# Substitutions in a minibinder against a clostridial FCD domain-containing protein

The target was an FCD domain-containing protein from Clostridia.

Target sequence, possibly a single domain: MCERAEDKDLEILNNIVDEMSMAVANKDYSTHVSLQKKWTESIIFAKNNILKDKLTSLNEHLARLRKISLANPEQNLEAYDEIVLTLSAILERNPAKAENLARQHVANAKRRYYNYINVE

Starting minibinder: MLEVISESDQEFLLSVVKEIEKKVREIEEESEEEGLSDDELDARILDAVFDIIAKYRSKTKDDELKFLITAIAWYLFFGDFEDEDQ

Folding the sequences together gives this model.
């Protein structure tokens, strides 16, 4: 990722984050979620169609099974901040930092999800 | 900066996805048998994904590969909040 990405790939990621900032500012959380998906796809699958096909199929299956979305205003706002930090590590070409920030993000998303369902 | 993921790295990442897929199908069967609530089903899926991610992350010291493994979890749980029927 950090050492494997071309400059063109980094520009695409940065442009997506710029669009995210507008979606967040406009409270367009549906668009923000769609851009998060595009951002993660650009990181994982730009160069690997077999992996993309498998993961897309799994994602569609999960979408039919899952009833509770991780998307809510708090998750979307915090996710944007965490994406910006992770992008910064990617732009620095620092894979250890990017990995650590991504791991913190998914752990935070899991914690926020469990807090959300336990509020009731 | 590498442009192409090695064949072994591609197979490793595919193994992560395949193991998640297999576990999800097992959880789906358990839900049908046990009558899990929506909250219970989602929690089991989320926990299983994180367990599998942690397992595969422990099998490598390559930080870029670790990042990609974690990004799979990110994609599955944040990139899936729109209507799939588009």

All structures and binding effects described here were predicted by computation, and none was measured in a laboratory.

## 1. Tryptophan 74 to tyrosine

Changing tryptophan 74 to tyrosine in the binder's third helix lowered predicted affinity. The tryptophan had filled a pocket formed by target Trp39, Thr40, Ile83, Thr86, Ala102, His105 and Val106, with a hydrogen bond to His105. Tyrosine reached only His105 and Val106, suggesting that a single ring fitted this pocket less well than the broad indole. The starting design remained the running best.

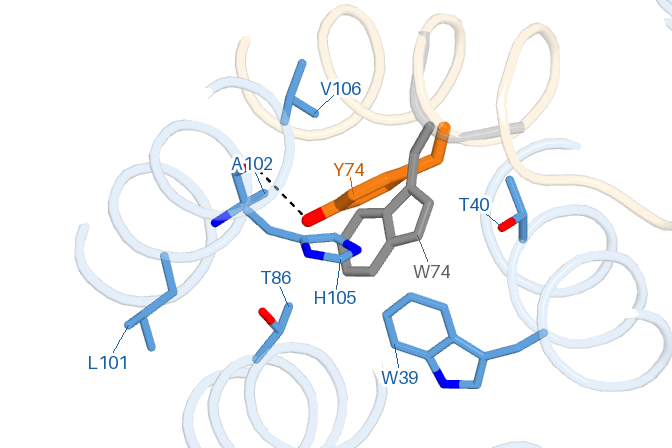
Tryptophan 74 to tyrosine near target Trp39, His105 and Val106, with the old side chain gray, the new one orange and target residues blue. Throughout, dashed lines are the polar contacts of just the one model drawn; the text goes by what most predictions agree on, which may be fewer bonds.

## 2. Tryptophan 74 to tyrosine, phenylalanine 78 to glutamate

A mutant combining tryptophan 74 to tyrosine with phenylalanine 78 to glutamate ranked worse than the running best. Tyrosine again covered only part of the pocket. In the loop after helix 3, binder Phe78 had rested against target Leu70 and Ala109, whereas glutamate lay against target Gln36. Giving up that nonpolar contact may have cost something, but its effect was not isolated.

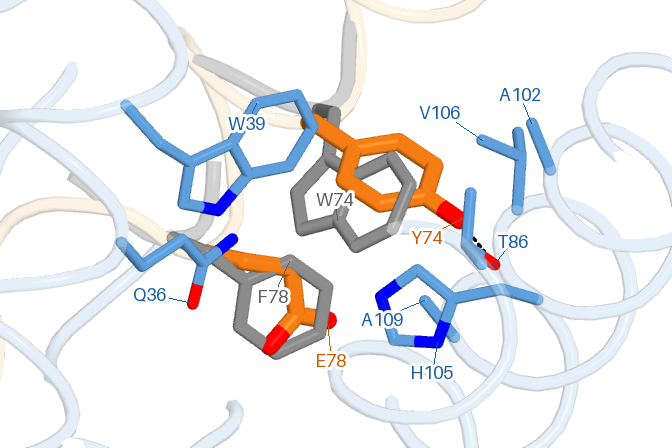
Tryptophan 74 to tyrosine and phenylalanine 78 to glutamate, with target Gln36, His105 and Ala109.

## 3. Leucine 2 to lysine

Computed binding went down on changing leucine 2 to lysine in the binder's N-terminal loop. The leucine had no consistent partner, and lysine only grazed target Glu6. Some distant contacts disappeared, including that of binder Phe67 with target Thr86, but the local contacts did not explain the result.

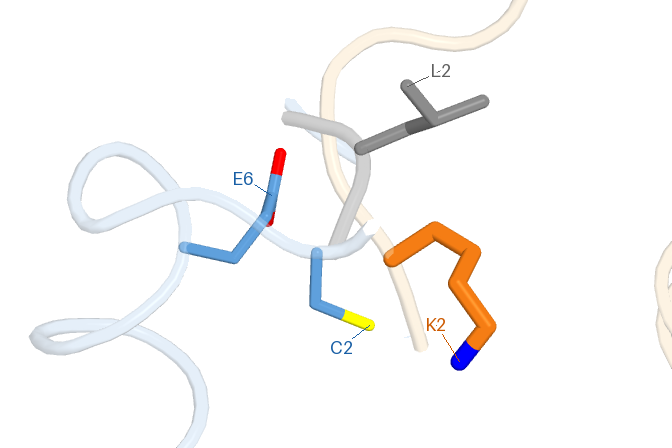
Leucine 2 to lysine near target Cys2 and Glu6, with the old binder overlaid on the new pose.

## 4. Phenylalanine 67 to arginine

Changing phenylalanine 67 to arginine in helix 3 made the design far less likely to bind, by the model. The ring had occupied a largely nonpolar patch of target Ile43, Thr86, Ile90, Ala98, Glu99 and Ala102. The mutant could not be placed reliably on the target, plausibly because burying a charge there was too costly, even with Glu99 nearby.

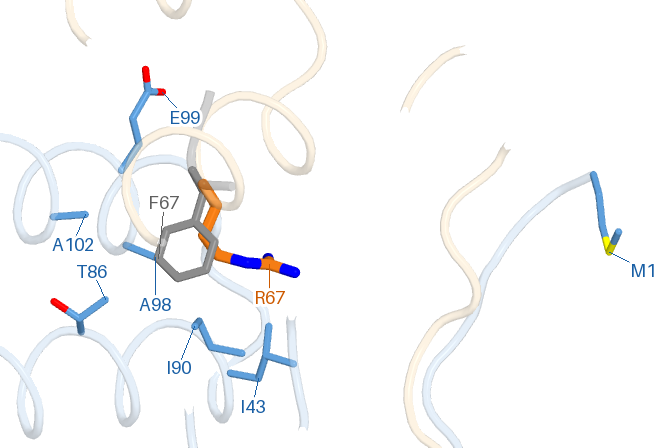
Phenylalanine 67 to arginine, with target Ile43, Ile90, Glu99 and Ala102.

## 5. Phenylalanine 50 to asparagine

Predicted affinity was lower after changing phenylalanine 50 to asparagine in helix 2. Phenylalanine had lain against target Val106 and Lys110, which asparagine hardly reached. A valine and the hydrocarbon stem of a lysine offer a greasy surface, and a short polar side chain probably covered it poorly.

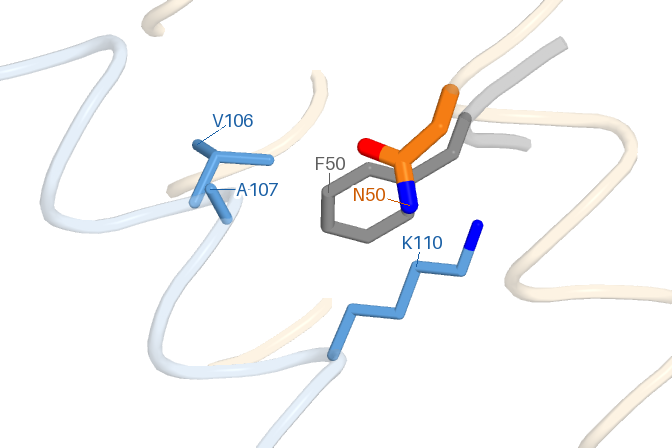
Phenylalanine 50 to asparagine beside target Val106, Ala107 and Lys110.

## 6. Leucine 46 to isoleucine, phenylalanine 77 to tyrosine

Together, leucine 46 to isoleucine and phenylalanine 77 to tyrosine left computed binding about the same. In helix 2, isoleucine kept the leucine's contacts with target Lys110 and Tyr113 but lost Tyr114. The ring at loop position 77 moved from target Arg66 to Leu62. Both substitutions roughly preserved size and character, which may explain the tolerance. Neither was carried forward.

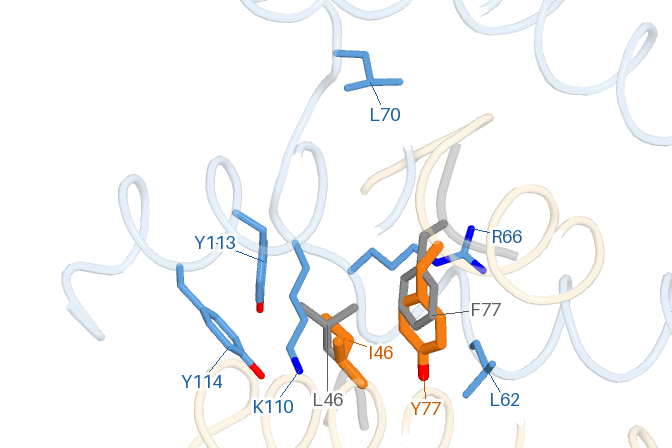
Leucine 46 to isoleucine and phenylalanine 77 to tyrosine, with target Leu62, Arg66, Tyr113 and Tyr114.

## 7. Lysine 66 to arginine

The helix 3 substitution of lysine 66 to arginine ranked about level with the running best and was not kept. Both side chains leaned on target Glu99, so exchanging one long, positive residue for another apparently offered nothing new.

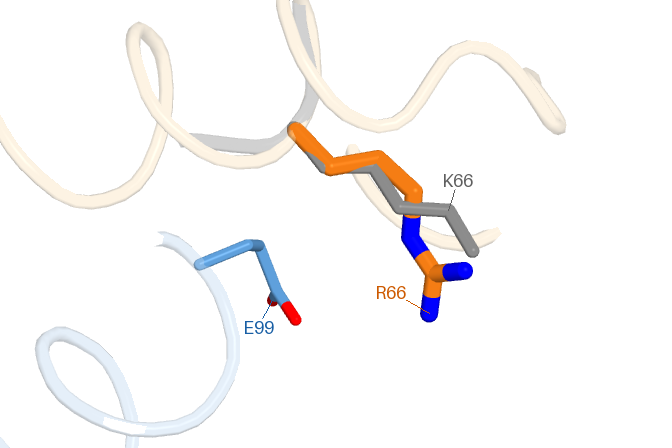
Lysine 66 to arginine beside target Glu99.

## 8. Glutamate 28 to alanine, aspartate 63 to glutamate

Pairing glutamate 28 to alanine with aspartate 63 to glutamate reduced predicted affinity. In helix 1, alanine gave up the glutamate's hydrogen bond to target His61 and its contact with Leu65. In helix 3, binder Glu63 stayed against target Pro95 and Ala96 but brought its negative charge close to Glu99. Either the lost contacts or the repulsion could have contributed.

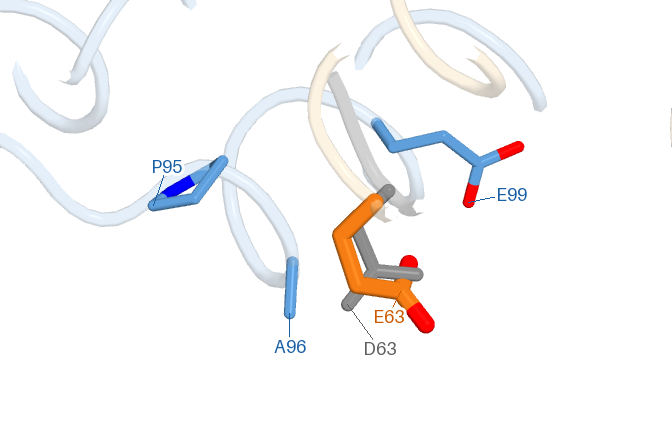
Aspartate 63 to glutamate, with target Pro95, Ala96 and Glu99.

## 9. Glutamate 64 to isoleucine, phenylalanine 67 to leucine

The mutant carrying glutamate 64 to isoleucine and phenylalanine 67 to leucine, both in helix 3, ranked worse. Isoleucine could not replace the glutamate's hydrogen bonds to the backbone of target Met1, Cys2 and Glu3. Leucine retained only target Ile90 from the ring's patch, and the binder shifted position. Both losses were plausible causes, and they could not be separated.

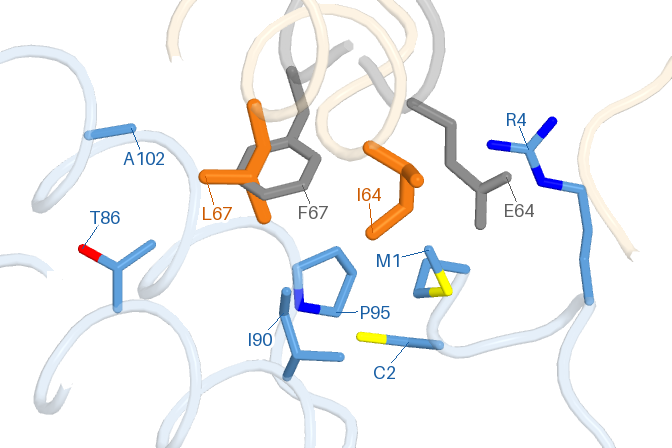
Glutamate 64 to isoleucine and phenylalanine 67 to leucine, with target Met1, Cys2, Ile90 and Ala102.

## 10. Methionine 1 to leucine, arginine 57 to methionine

Computed binding fell sharply with methionine 1 to leucine plus arginine 57 to methionine. The binder's first residue, previously without a stable partner, now met target Leu13 and Ile43. In helix 2, binder Arg57 had formed a salt bridge with target Glu99 while lying near the like-charged Arg103, and methionine touched Ala102 instead. The binder also moved on the target, so the new nonpolar contacts may have come at the expense of the wider fit.

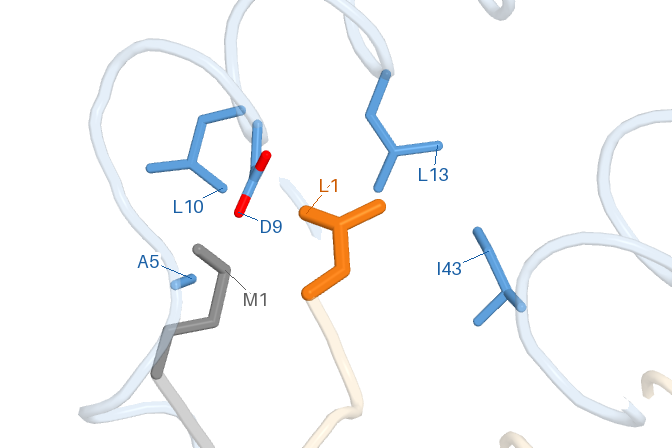
Methionine 1 to leucine near target Leu13 and Ile43, with the old binder overlaid on the new pose.

## 11. Glutamate 3 to leucine, leucine 68 to asparagine

Combining glutamate 3 to leucine with leucine 68 to asparagine raised predicted affinity, and this mutant became the running best. Binder Glu3 had made no lasting contact, whereas leucine settled against target Ile43. Position 68 in helix 3 only skimmed the target, first at Met1, Ile43 and Ile44 and then at Phe45.

A hydrophobic anchor for the N-terminal loop was a plausible benefit, although neither substitution was tested alone. The gain came despite the loss of binder Arg57's salt bridge to target Glu99 and binder Trp74's hydrogen bond to target His105.

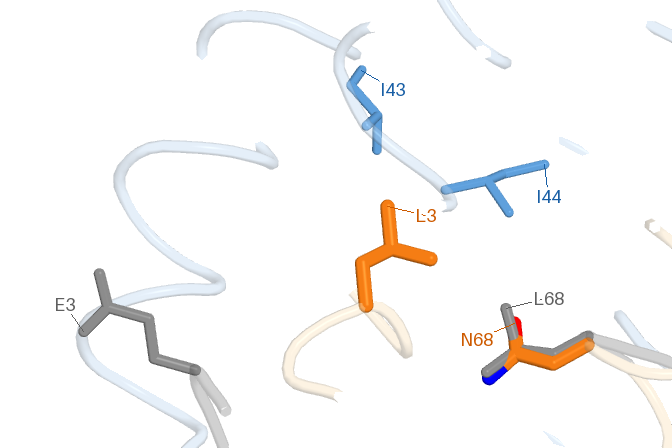
Glutamate 3 to leucine and leucine 68 to asparagine near target Ile43 and Ile44, with the old binder overlaid on the new pose.

## 12. Leucine 76 to arginine

Changing leucine 76 to arginine at the end of helix 3 made binding less likely, by the model. Leucine had nestled among target Leu58, Asn59 and Leu62. Arginine touched target Leu55, Leu58 and Leu62 and hydrogen-bonded to Asn59 and the Leu58 backbone. Those bonds probably did not repay the cost of drawing a charged group out of water into a leucine-rich surface.

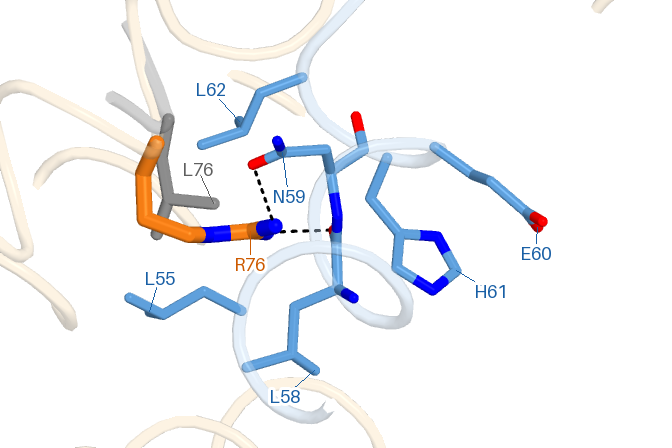
Leucine 76 to arginine among target Leu55, Leu58, Asn59 and Leu62.

## 13. Methionine 1 to serine

Computed binding went up on changing methionine 1 to serine. In the preceding running best, methionine had lain against target Leu13, Ile43 and Ile90. Serine instead hydrogen-bonded to target Glu6, while binder Leu2 gained target Pro95 and binder Leu3 gained target Leu10 and Ile90. The small polar residue may have freed room for the neighbouring leucines. Ser1 joined Leu3 and Asn68 in the running best.

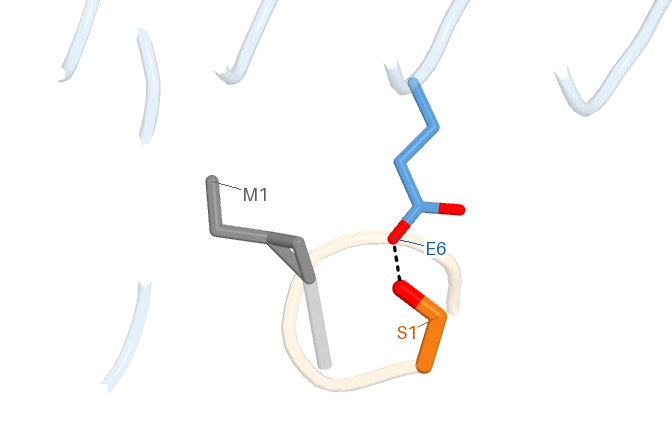
Methionine 1 to serine beside target Glu6, with the old binder overlaid on the new pose.

## 14. Isoleucine 45 to lysine, tryptophan 74 to tyrosine

With isoleucine 45 to lysine and tryptophan 74 to tyrosine, the design ranked far worse. In helix 2, lysine kept the contact with target Leu62 and added a hydrogen bond to the His61 backbone. Tyrosine touched target Trp39 and His105 but lost Ile83, Thr86, Ala102 and Val106. The binder shifted and its Ser1 released target Glu6. A poorer pocket fit was a likely contributor, given mutant 1.

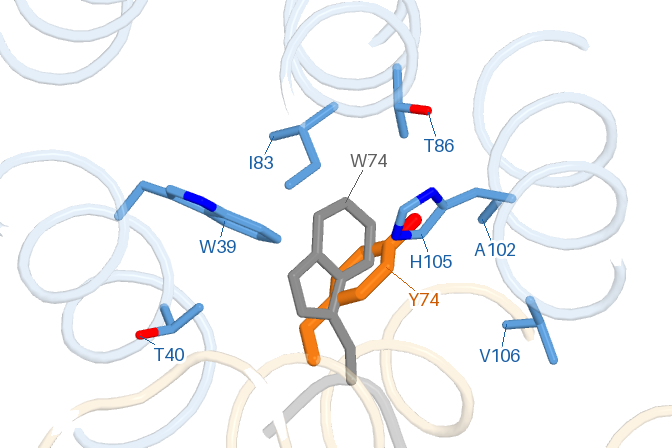
Tryptophan 74 to tyrosine, with target Trp39, Ile83, Thr86 and His105.

## 15. Leucine 41 to glutamate, threonine 70 to tyrosine

Predicted affinity was much lower for leucine 41 to glutamate together with threonine 70 to tyrosine. In helix 2, a marginal contact with target Leu65 gave way to a salt bridge with Arg64. In helix 3, tyrosine added target Glu99 and Arg103 to the threonine's partners, Ala102 and Val106. However, the binder was displaced and lost contacts at its N-terminus. The bulky ring may have crowded a close-fitting spot, though the glutamate could also have played a part.

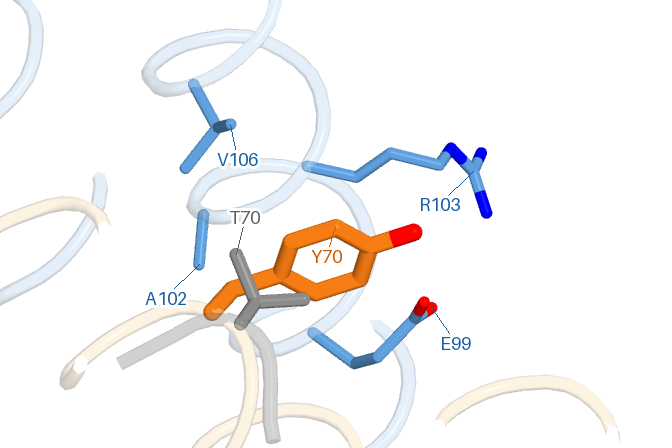
Threonine 70 to tyrosine, with target Glu99, Ala102, Arg103 and Val106.

## 16. Tryptophan 74 to tyrosine

Made alone on the updated running best, tryptophan 74 to tyrosine sent computed binding steeply down. Tyrosine gained target Trp39, Ile43 and a hydrogen bond to His105, but lost Ile83 and Thr86. Binder Ser1 and Leu2 also changed partners.

Every Tyr74 mutant lacked that residue's contacts with target Ile83 and Thr86, suggesting that the indole's reach mattered more than a hydrogen bond. This substitution alone could also have accounted for the large drop in mutant 14.

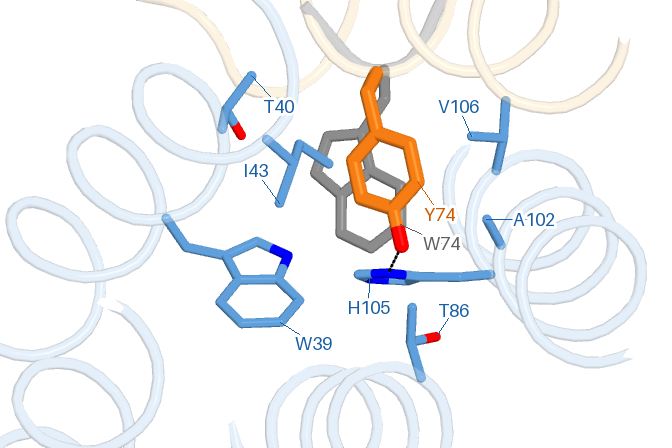
Tryptophan 74 to tyrosine, with target Trp39, Ile43, Thr86 and His105.

## 17. Phenylalanine 67 to asparagine, tyrosine 75 to tryptophan

The helix 3 pair of phenylalanine 67 to asparagine and tyrosine 75 to tryptophan left the design far less likely to bind, by the model. Asparagine kept target Ala98 and Glu99 but lost Ile90 and Ala102. Tryptophan traded target Ile44 for Thr40, and a hydrogen bond to Thr56 for a backbone bond to Asn59, as the binder repositioned. The result was consistent with a need for phenylalanine at binder position 67, without isolating it.

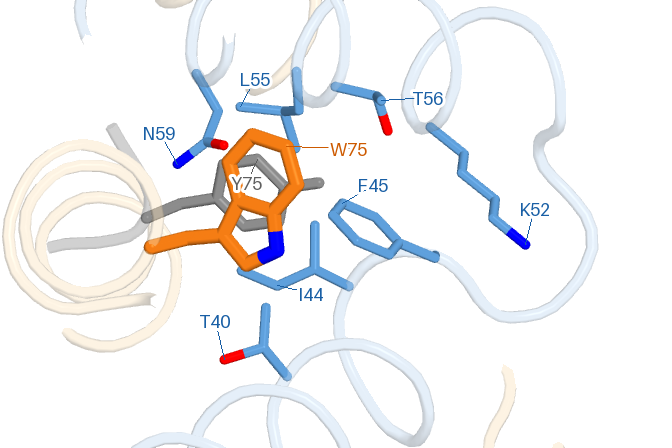
Tyrosine 75 to tryptophan, with target Thr40, Ile44, Phe45, Thr56 and Asn59.

## 18. Leucine 76 to phenylalanine, phenylalanine 77 to isoleucine

Changing leucine 76 to phenylalanine and phenylalanine 77 to isoleucine, where helix 3 met the following loop, gave a far worse ranking. Binder Phe76 kept target Leu55, Leu58 and Leu62 but lost Asn59. Binder Phe77 had rested on target Leu62, Arg66 and Leu70, whereas isoleucine merely brushed Leu65, Arg66 and Val106. The binder's placement changed too. Both positions stayed hydrophobic, so shape probably mattered here.

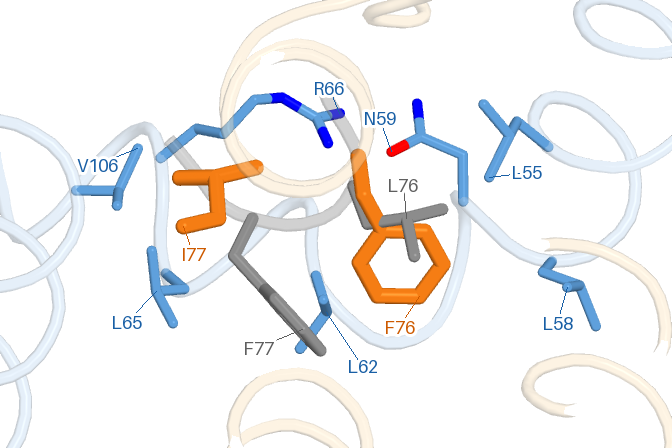
Leucine 76 to phenylalanine and phenylalanine 77 to isoleucine, with target Leu55, Leu58, Leu62 and Arg66.

## 19. Leucine 14 to valine

Predicted affinity was essentially unchanged by leucine 14 to valine in helix 1. The shorter side chain kept target Lys54 but lost Ile50 and Leu51, and binder Glu21 lost its salt bridge to that lysine. These contacts apparently contributed little. The substitution was not kept.

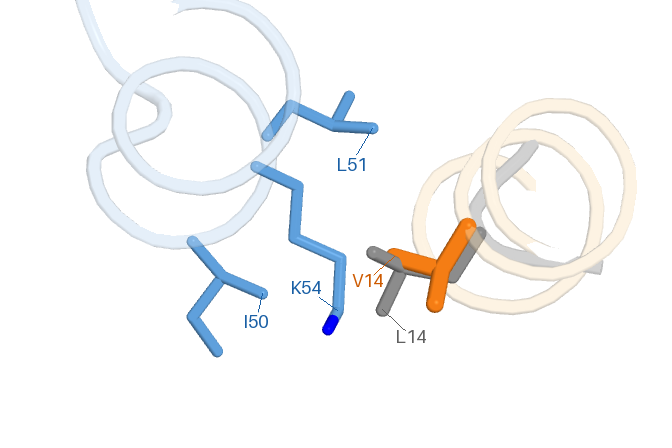
Leucine 14 to valine beside target Ile50, Leu51 and Lys54.

## The overall best design

Mutant 13 was the overall best, carrying methionine 1 to serine, glutamate 3 to leucine and leucine 68 to asparagine. It ranked far better than the starting design, and its interface was predicted with confidence.

Final sequence: SLLVISESDQEFLLSVVKEIEKKVREIEEESEEEGLSDDELDARILDAVFDIIAKYRSKTKDDELKFNITAIAWYLFFGDFEDEDQ

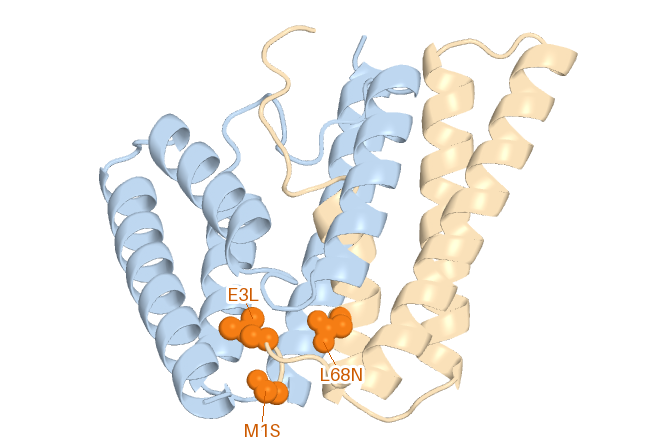
The final complex, with the target pale blue, the binder pale orange and side chains that differ from the start as orange spheres.

## What this target wanted from a binder

The predictions favored a closely fitted hydrophobic core on binder helix 3, with Trp74 reaching target Ile83 and Thr86, Phe67 covering target Ile90 and Ala102, and Leu76 lying among target Leu55, Leu58 and Leu62. They also favored a large nonpolar residue at binder position 50, against target Val106 and Lys110. Paired substitutions gave weaker support for a compact residue at binder position 70 and an aromatic ring at 77.

At the binder's N-terminus, the preferred arrangement was a small polar residue near target Glu6, followed by leucines against target Leu10, Ile43, Ile90 and Pro95. Binder positions 14, 46 and 66 tolerated conservative substitutions.

The predictions disfavored arginine at binder positions 67 and 76, lysine at 2, asparagine at 50 and tyrosine at 74. Added hydrogen bonds or salt bridges did not rescue predicted affinity in mutants that disturbed the nonpolar fit.